Side-chain changes in a nanobody against an OsmC family protein

The target was an OsmC family protein: MRHIEGMRFVGETDEHSIILESAYLGEQKGPAPMEALLMSLGGCTGMDVVAILRKMRDEPKKFEIEIEGETAQEHPKVYTKVHLKYIFWGVEYEKAKKAVELSQNRYCPVSATLKRGGTEVTYEIIIKD

The starting nanobody, numbered sequentially along its chain, was: QVQLVESGGGLVQAGGSLRLSCAASESLSRFSKMGWFRQAPGPEREFVATIYIEGGSTYYRNSVKGRFTISRDNAKNTVYLQMNNMKPEDTAVYYCAARRQYLVTLSRGYHYWGQGTQVTVSS

Structure prediction before any mutation:
């Protein structure tokens, strides 16, 4: 991670980069660190779910994950609760449920890291037309 | 369930002042930002002012800069819009809005809206 200015940082891997920034000094040009943690959770479990559904031959027309975190009142303000809404179009509920359960209970290391850290992780599955 | 309730609207003469209040049903610390929008007769709401809750930074529509001030009272879970040197073109329904902190969603902008309060500026 490199400090750029104010509360803005650039994180780089070999060929890729992200911008993190706190809204403390005003308008953000990238997500806050705590927001990026939730985005990492969404990406990790989302990739599991897509891969599993492909193997079940029930690829969604559209797929979104909404994530909300609740933090402790005192420092460090860790996530005490995280809730995921898995939102699918064009997928059978039972196949979506199985894919999500496999991700959350077996495959997703970001979810497991949060849970082992004491975060309550919950989810719901929504099928839309 | 978050509720936002506006108050303080009414009739004011041009050049006058009015202060709007927006009471939130939960701590302001649960929001990343709050703002005021307005709608004159017509389909579009226009941005008026925003306050970022953590740092206290504020932003204004150009036409209200220097006349309007957004502020907050964390103890009362309330955001204010002080409107000075009001003009007939400020006549609108004013809405309070809030964005949830720590919500990853494709829904952009503000997540919660108040019912609105009428502000009328007479000549």
């Amino acid at each position: 991670m490199r400090h750029i200015e104010g509360m803005r940082f650039v994180g780089e891997t070999d060929e890729h980069s992200i911008i993190l920034e706190s809204a403390y000094l005003g308008e953000q040009k990238g997500p806050a660190p705590m927001e990026a943690l939730l985005m990492s959770l969404g990406g990790c479990t989302g990739m599991d779910v897509v891969a599993i559904l492909r193997k079940m031959r029930d690829e969604p027309k559209k797929f979104e994950i909404e994530i909300e975190g609740e933090t402790a009142q005192e420092h460090p303000k860790v996530y005490t609760k995280v809730h995921l809404k898995y939102i699918f179009w064009g997928v059978e509920y039972e196949k979506a449920k199985k894919a999500v359960e496999l991700s959350q209970n077996r495959y997703c290391p970001v979810s497991a890291t949060l849970k082992r850290g004491g975060t309550e992780v919950t989810y719901e599955i929504i099928i839309k037309d | 369930q978050v509720q936002l309730v506006e108050s303080g609207g009414g009739l004011v003469q041009a050049g006058g002042s009015l202060r709007l209040s927006c009471a939130a049903s939960e701590s302001l610390s649960r929001f990343s930002k709050m703002g005021w929008f307005r709608q004159a007769p017509g389909p579009e709401r226009e941005f008026v002012a925003t306050i970022y809750i953590e740092g206290g930074s504020t932003y204004y529509r150009n036409s209200v800069k220097g006349r309007f001030t957004i502020s907050r009272d964390n103890a009362k879970n309330t955001v204010y819009l002080q409107m000075n040197n009001m003009k007939p073109e400020d006549t609108a329904v004013y809405y309070c809005a809030a964005r949830r902190q720590y919500l990853v969603t494709l829904s952009r902008g503000y997540h919660y809206w108040g019912q609105g309060t009428q502000v009328t500026v007479s000549s």

All structures described here were computed models, and every binding outcome was predicted from them rather than measured.

The first round put leucine in place of the nanobody's Ile53 and aspartate in place of Gly55, both in CDR2. The variant scored far below the starting design, which remained the current lead. Ile53 had made no stable contact, Gly55 had only grazed target Tyr24, and the variant could not be placed reliably. A new carboxylate may have been unwelcome on this glutamate-rich target, but neither change was tested alone.

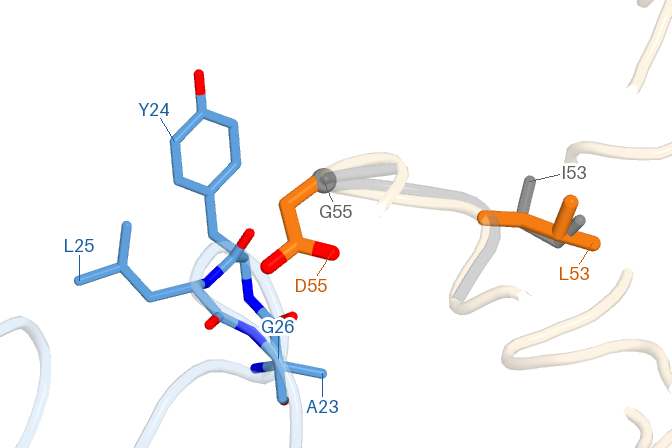
Aspartate in place of Gly55 and leucine in place of Ile53, overlaid on the earlier pose, with old side chains gray, new ones orange and target Ala23, Tyr24, Leu25 and Gly26 blue. Dashes in these pictures mark polar contacts in a single prediction; the text goes by what most predictions agree on, which may be fewer bonds.

Next came proline in place of Glu54 in CDR2 and lysine in place of Arg100 in CDR3. The predicted effect was about neutral, and neither was kept. Proline brushed target Tyr24 as glutamate had. Lysine preserved the salt bridge to target Glu68, which perhaps mattered more than the packing lost there and between binder Leu103 and target Glu66.

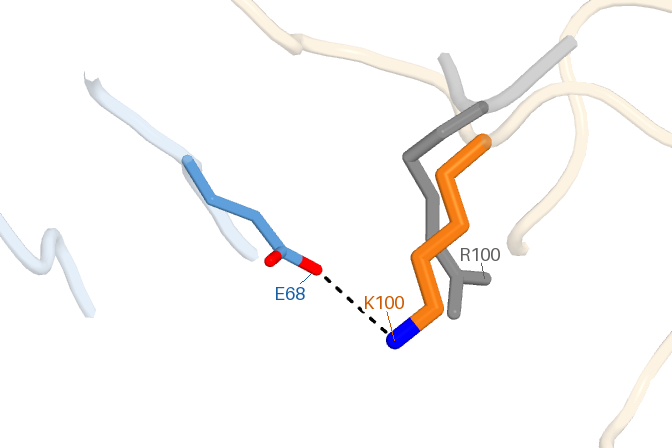
Lysine in place of Arg100, with target Glu68.

Tyrosine in place of Val104, in CDR3, scored below the current lead. Valine had rested against the target's helical Leu38 and Met39 while its backbone hydrogen-bonded to that of Ile67. The variant had no dependable pose, suggesting too little room for a phenol ring.

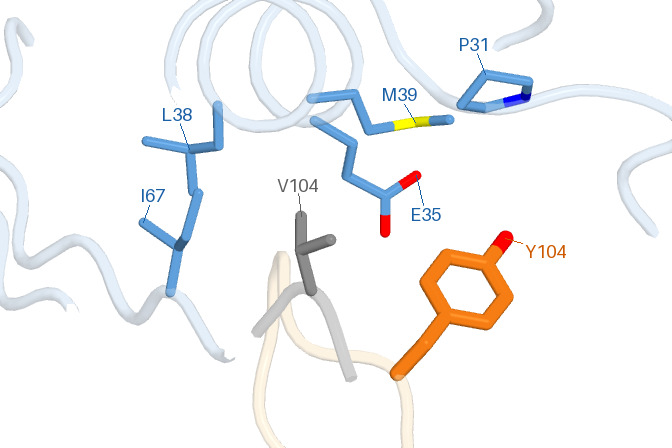
Tyrosine in place of Val104, overlaid on the earlier pose, with target Leu38, Met39 and Ile67.

Phenylalanine in place of the same Val104 had a strongly negative predicted effect, and the binding geometry was again uncertain. Since the ring fared poorly with or without a hydroxyl, bulk was a likelier cause than polarity. Valine stayed.

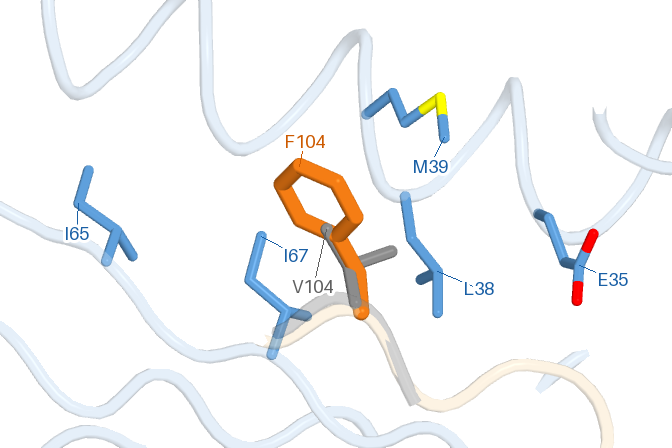
Phenylalanine in place of Val104, with target Leu38, Met39, Ile65 and Ile67.

The fifth round combined leucine in place of Tyr52, threonine in place of Ser57 and phenylalanine in place of Tyr102. It was inferior by the score. The two CDR2 residues had only skimmed the target loop from Ala23 to Gly26, whereas Tyr102 in CDR3 had nestled against target Met34, Gly69, Thr71 and Tyr79. No trustworthy pose emerged, and the loss could not be assigned to any one change.

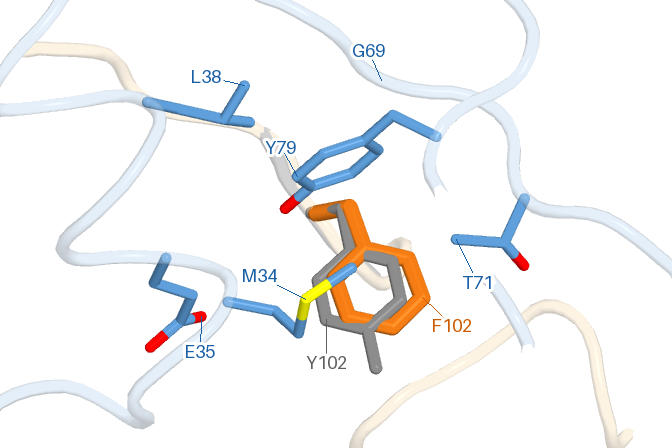
Phenylalanine in place of Tyr102, with target Met34, Gly69, Thr71 and Tyr79.

Valine in place of Tyr59 in CDR2, with methionine in place of Leu106 in CDR3, scored above the current lead and replaced it. Valine gave up tyrosine's packing on target Gly26 and its hydrogen bond to the Glu27 backbone. Methionine lay against target Glu64, as leucine had. These contacts did not explain the gain.

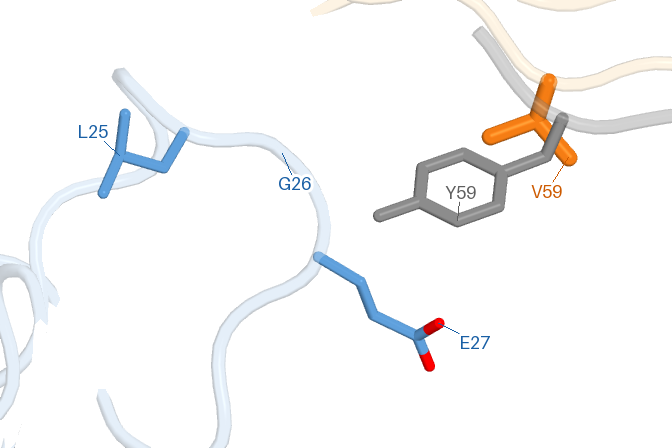
Valine in place of Tyr59, with target Leu25, Gly26 and Glu27.

Serine in place of Thr105, in CDR3, scored about level with the current lead and was not adopted in this round. Both residues touched target Glu66 and hydrogen-bonded to it, so threonine's methyl group appeared dispensable.

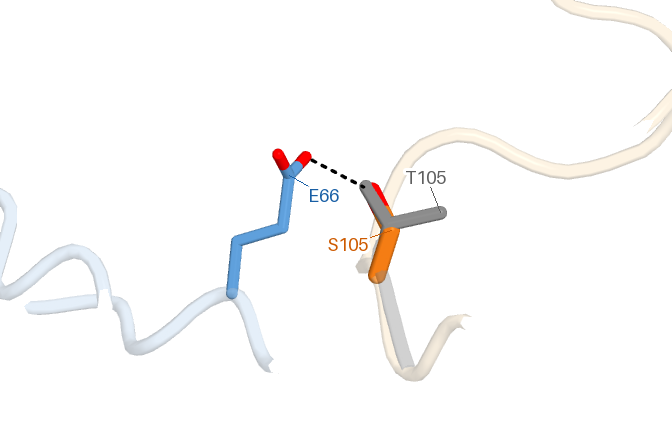
Serine in place of Thr105, with target Glu66.

The eighth round brought phenylalanine in place of Arg30, leucine in place of Gly55 and, again, serine in place of Thr105. The predicted effect was positive, and all three passed into the current lead. In CDR1, Phe30 made no lasting contact, forfeiting arginine's salt bridges to target Glu68 and Glu70. Ser105 kept the bond to target Glu66, while binder Leu103 lost its packing on Glu68.

Leu55, however, reached target Met7, Ser22 and Tyr24, where glycine had offered almost nothing. Its CDR2 neighbors gained too: Tyr52 met target Gln28, Glu54 hydrogen-bonded to Ser22, and Ser57 settled against Ala23. A closer fit around the nonpolar leucine plausibly drove the gain, although that change was not isolated.

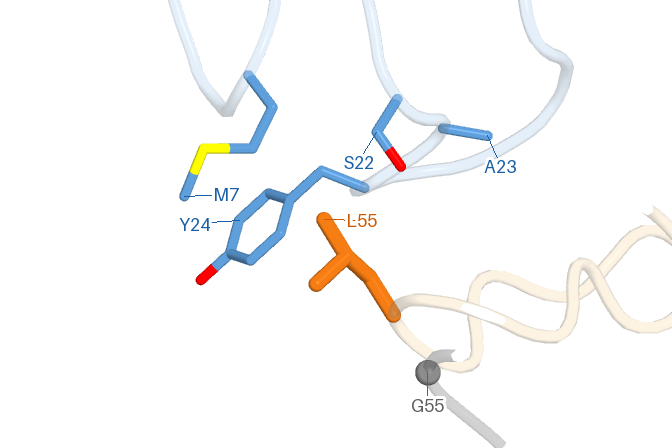
Leucine in place of Gly55, with target Met7, Ser22, Ala23 and Tyr24.

A variant with isoleucine in place of Tyr52, phenylalanine in place of Arg100 and arginine in place of Ser105 scored far below the current lead. Its position on the target was unresolved. Tyr52 had covered target Ala23, Glu27 and Gln28, Arg100 had paired with Glu68 and bonded to the Gly69 backbone, and Ser105 had bonded to Glu66. Phenylalanine cannot form a salt bridge, but any of the three changes could have contributed.

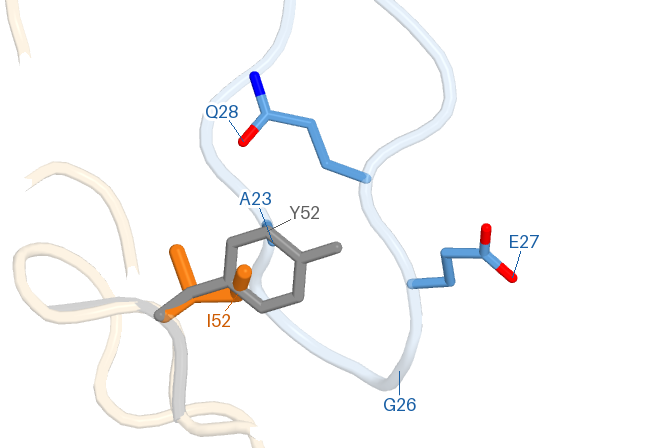
Isoleucine in place of Tyr52, overlaid on the earlier pose, with target Ala23, Gly26, Glu27 and Gln28.

The tenth round tried leucine in place of Ile53, tyrosine in place of Val59 and proline in place of Met106, with a negative predicted effect. Position 53 still lacked a stable contact, and proline still met target Glu64. Val59 had by now come to rest on target Gly26 and Glu27, which tyrosine failed to do. Binder Tyr52 also lost Glu27 and Gln28, and Ser57 lost its bond to the Gly26 backbone. The larger residue at 59 may no longer have suited the way CDR2 sat.

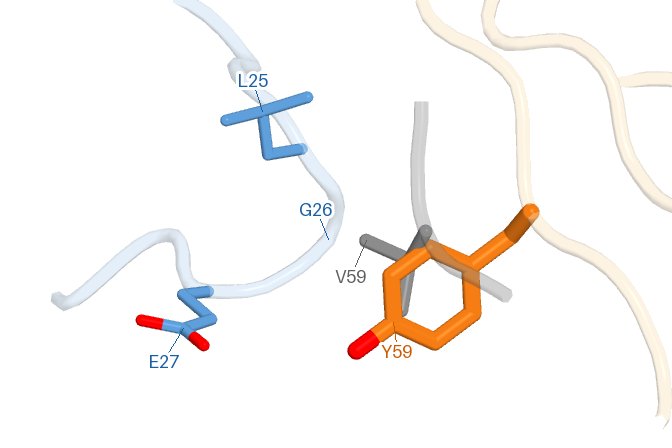
Tyrosine in place of Val59, with target Leu25, Gly26 and Glu27.

Leucine in place of Tyr102 was inferior to the current lead by the score. It retained the backbone hydrogen bond to target Gly69 and contact with Met34 and Tyr79, but no longer packed against Gly69 or Thr71. The smaller side chain apparently covered too little of this patch.

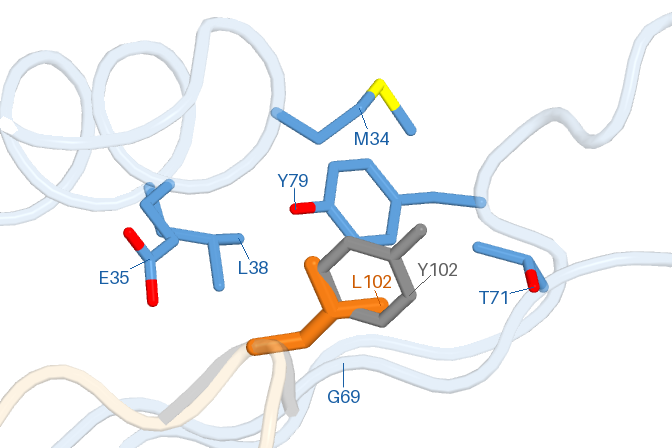
Leucine in place of Tyr102, with target Met34, Gly69, Thr71 and Tyr79.

With histidine in place of Tyr52, the design scored far below the current lead. Tyrosine had spanned target Ala23, Glu27 and Gln28, whereas the variant yielded no convincing complex. Histidine's smaller, more polar ring probably could not supply the same packing surface.

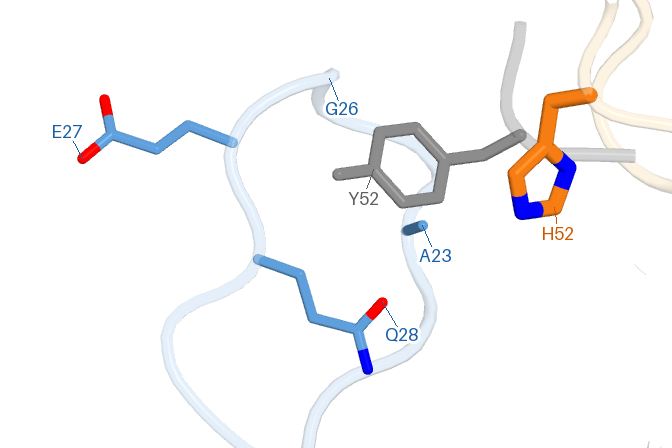
Histidine in place of Tyr52, with target Ala23, Gly26, Glu27 and Gln28.

The next round joined aspartate in place of Leu55, arginine in place of Leu103 and serine in place of Met106. The predicted effect was strongly negative, and no reliable pose was found. Leu55 had leaned on target Met7, Ser22 and Tyr24, Leu103 on Glu66, and Met106 on Glu64. Making all three polar likely sacrificed useful packing, since even glutamate offers methylene groups to a nonpolar partner.

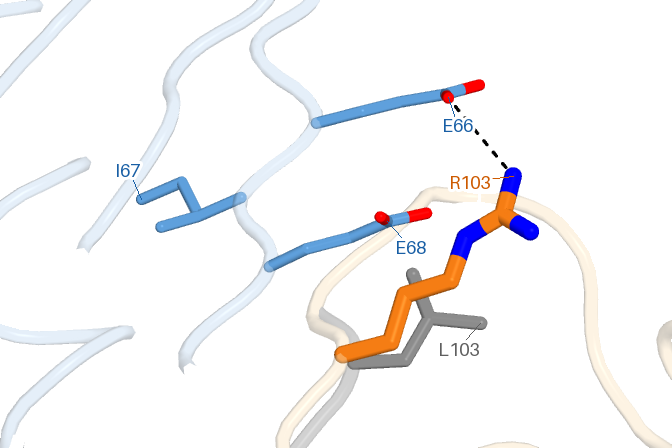
Arginine in place of Leu103, with target Glu66, Ile67 and Glu68.

Valine in place of Leu55 and tyrosine in place of Thr58 together scored below the current lead. Valine met target Ala23 instead of Met7, Ser22 and Tyr24, and Tyr58 lost threonine's glancing contact with Gly26. Binder Tyr52 parted from target Glu27 and Gln28, and Glu54 lost its bond to Ser22. Valine may have been too short to hold CDR2 in position, though Tyr58 could also have disturbed it.

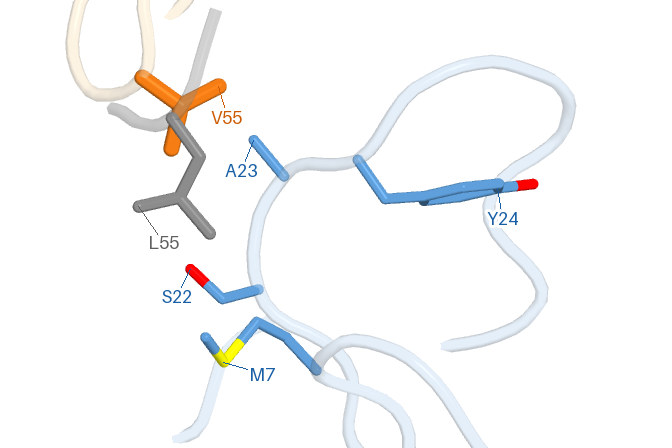
Valine in place of Leu55, with target Met7, Ser22, Ala23 and Tyr24.

Methionine in place of Tyr52, paired with tryptophan in place of Tyr102, was far inferior by the score. Tryptophan kept tyrosine's contacts and added target Glu35, and binder Leu103 regained Glu68. Met52, however, found no stable partner, and its neighbors Glu54, Leu55 and Ser57 lost contacts with target Ser22, Met7 and Ala23, respectively. This pointed to CDR2 as the source of the loss, without clearing tryptophan.

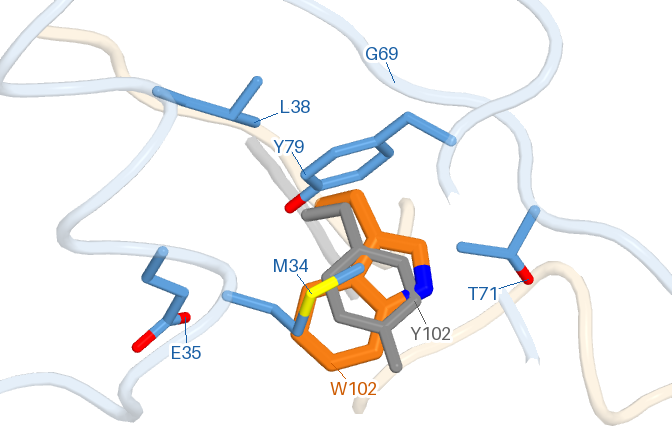
Tryptophan in place of Tyr102, with target Met34, Glu35, Gly69, Thr71 and Tyr79.

Arginine in place of Gln101, in CDR3, scored above the current lead and was kept. Glutamine had made no persistent contact, and arginine only brushed target Gly69, so direct contacts explained little. Longer-range attraction to the acidic strand bearing Glu68 and Glu70 was one possible reason.

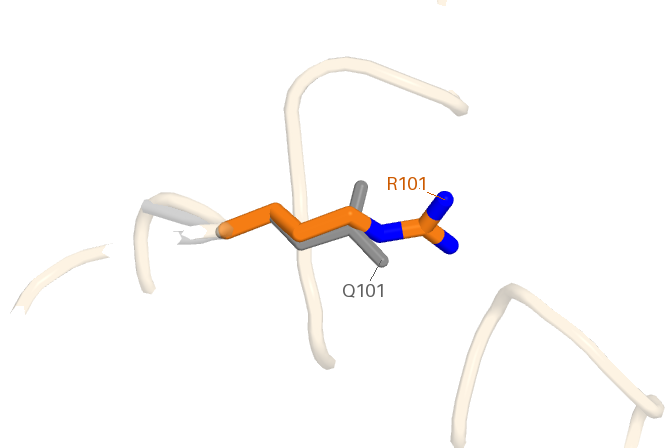
Arginine in place of Gln101, with no target residue near enough to be drawn.

That variant was the best overall and scored far above the start, with moderate confidence in its predicted interface. It carried Phe30, Leu55, Val59, Arg101, Ser105 and Met106 as its changed residues: QVQLVESGGGLVQAGGSLRLSCAASESLSFFSKMGWFRQAPGPEREFVATIYIELGSTVYRNSVKGRFTISRDNAKNTVYLQMNNMKPEDTAVYYCAARRRYLVSMSRGYHYWGQGTQVTVSS

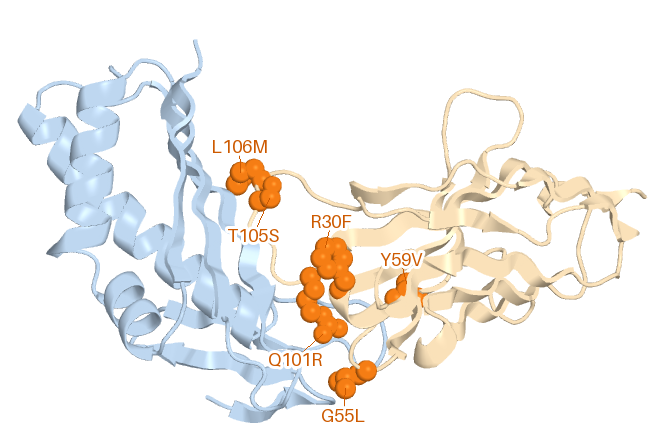
The whole final complex, with the target pale blue, the nanobody pale orange and side chains that differ from the start as orange spheres.

The predictions favored a binder that engaged two parts of this target. Along the acidic strand and neighboring helix, CDR3 made backbone hydrogen bonds from positions 102 and 104. It did best with a broad tyrosine ring at 102 and a compact valine at 104. Arginine or lysine served at 100, opposite target Glu68, and arginine was preferred to glutamine at 101. Serine or threonine suited 105, flanked by nonpolar residues at 103 and 106.

On the target loop from Ser22 to Gln28, the predictions favored tyrosine at binder position 52 and leucine at 55, supported by Glu54, Ser57 and Val59. They disfavored aromatic bulk at 104, leucine at 102 and histidine at 52. On the weaker evidence of combined changes, they also disfavored aliphatic residues or methionine at 52, aspartate or valine at 55, and polar residues at 103 and 106.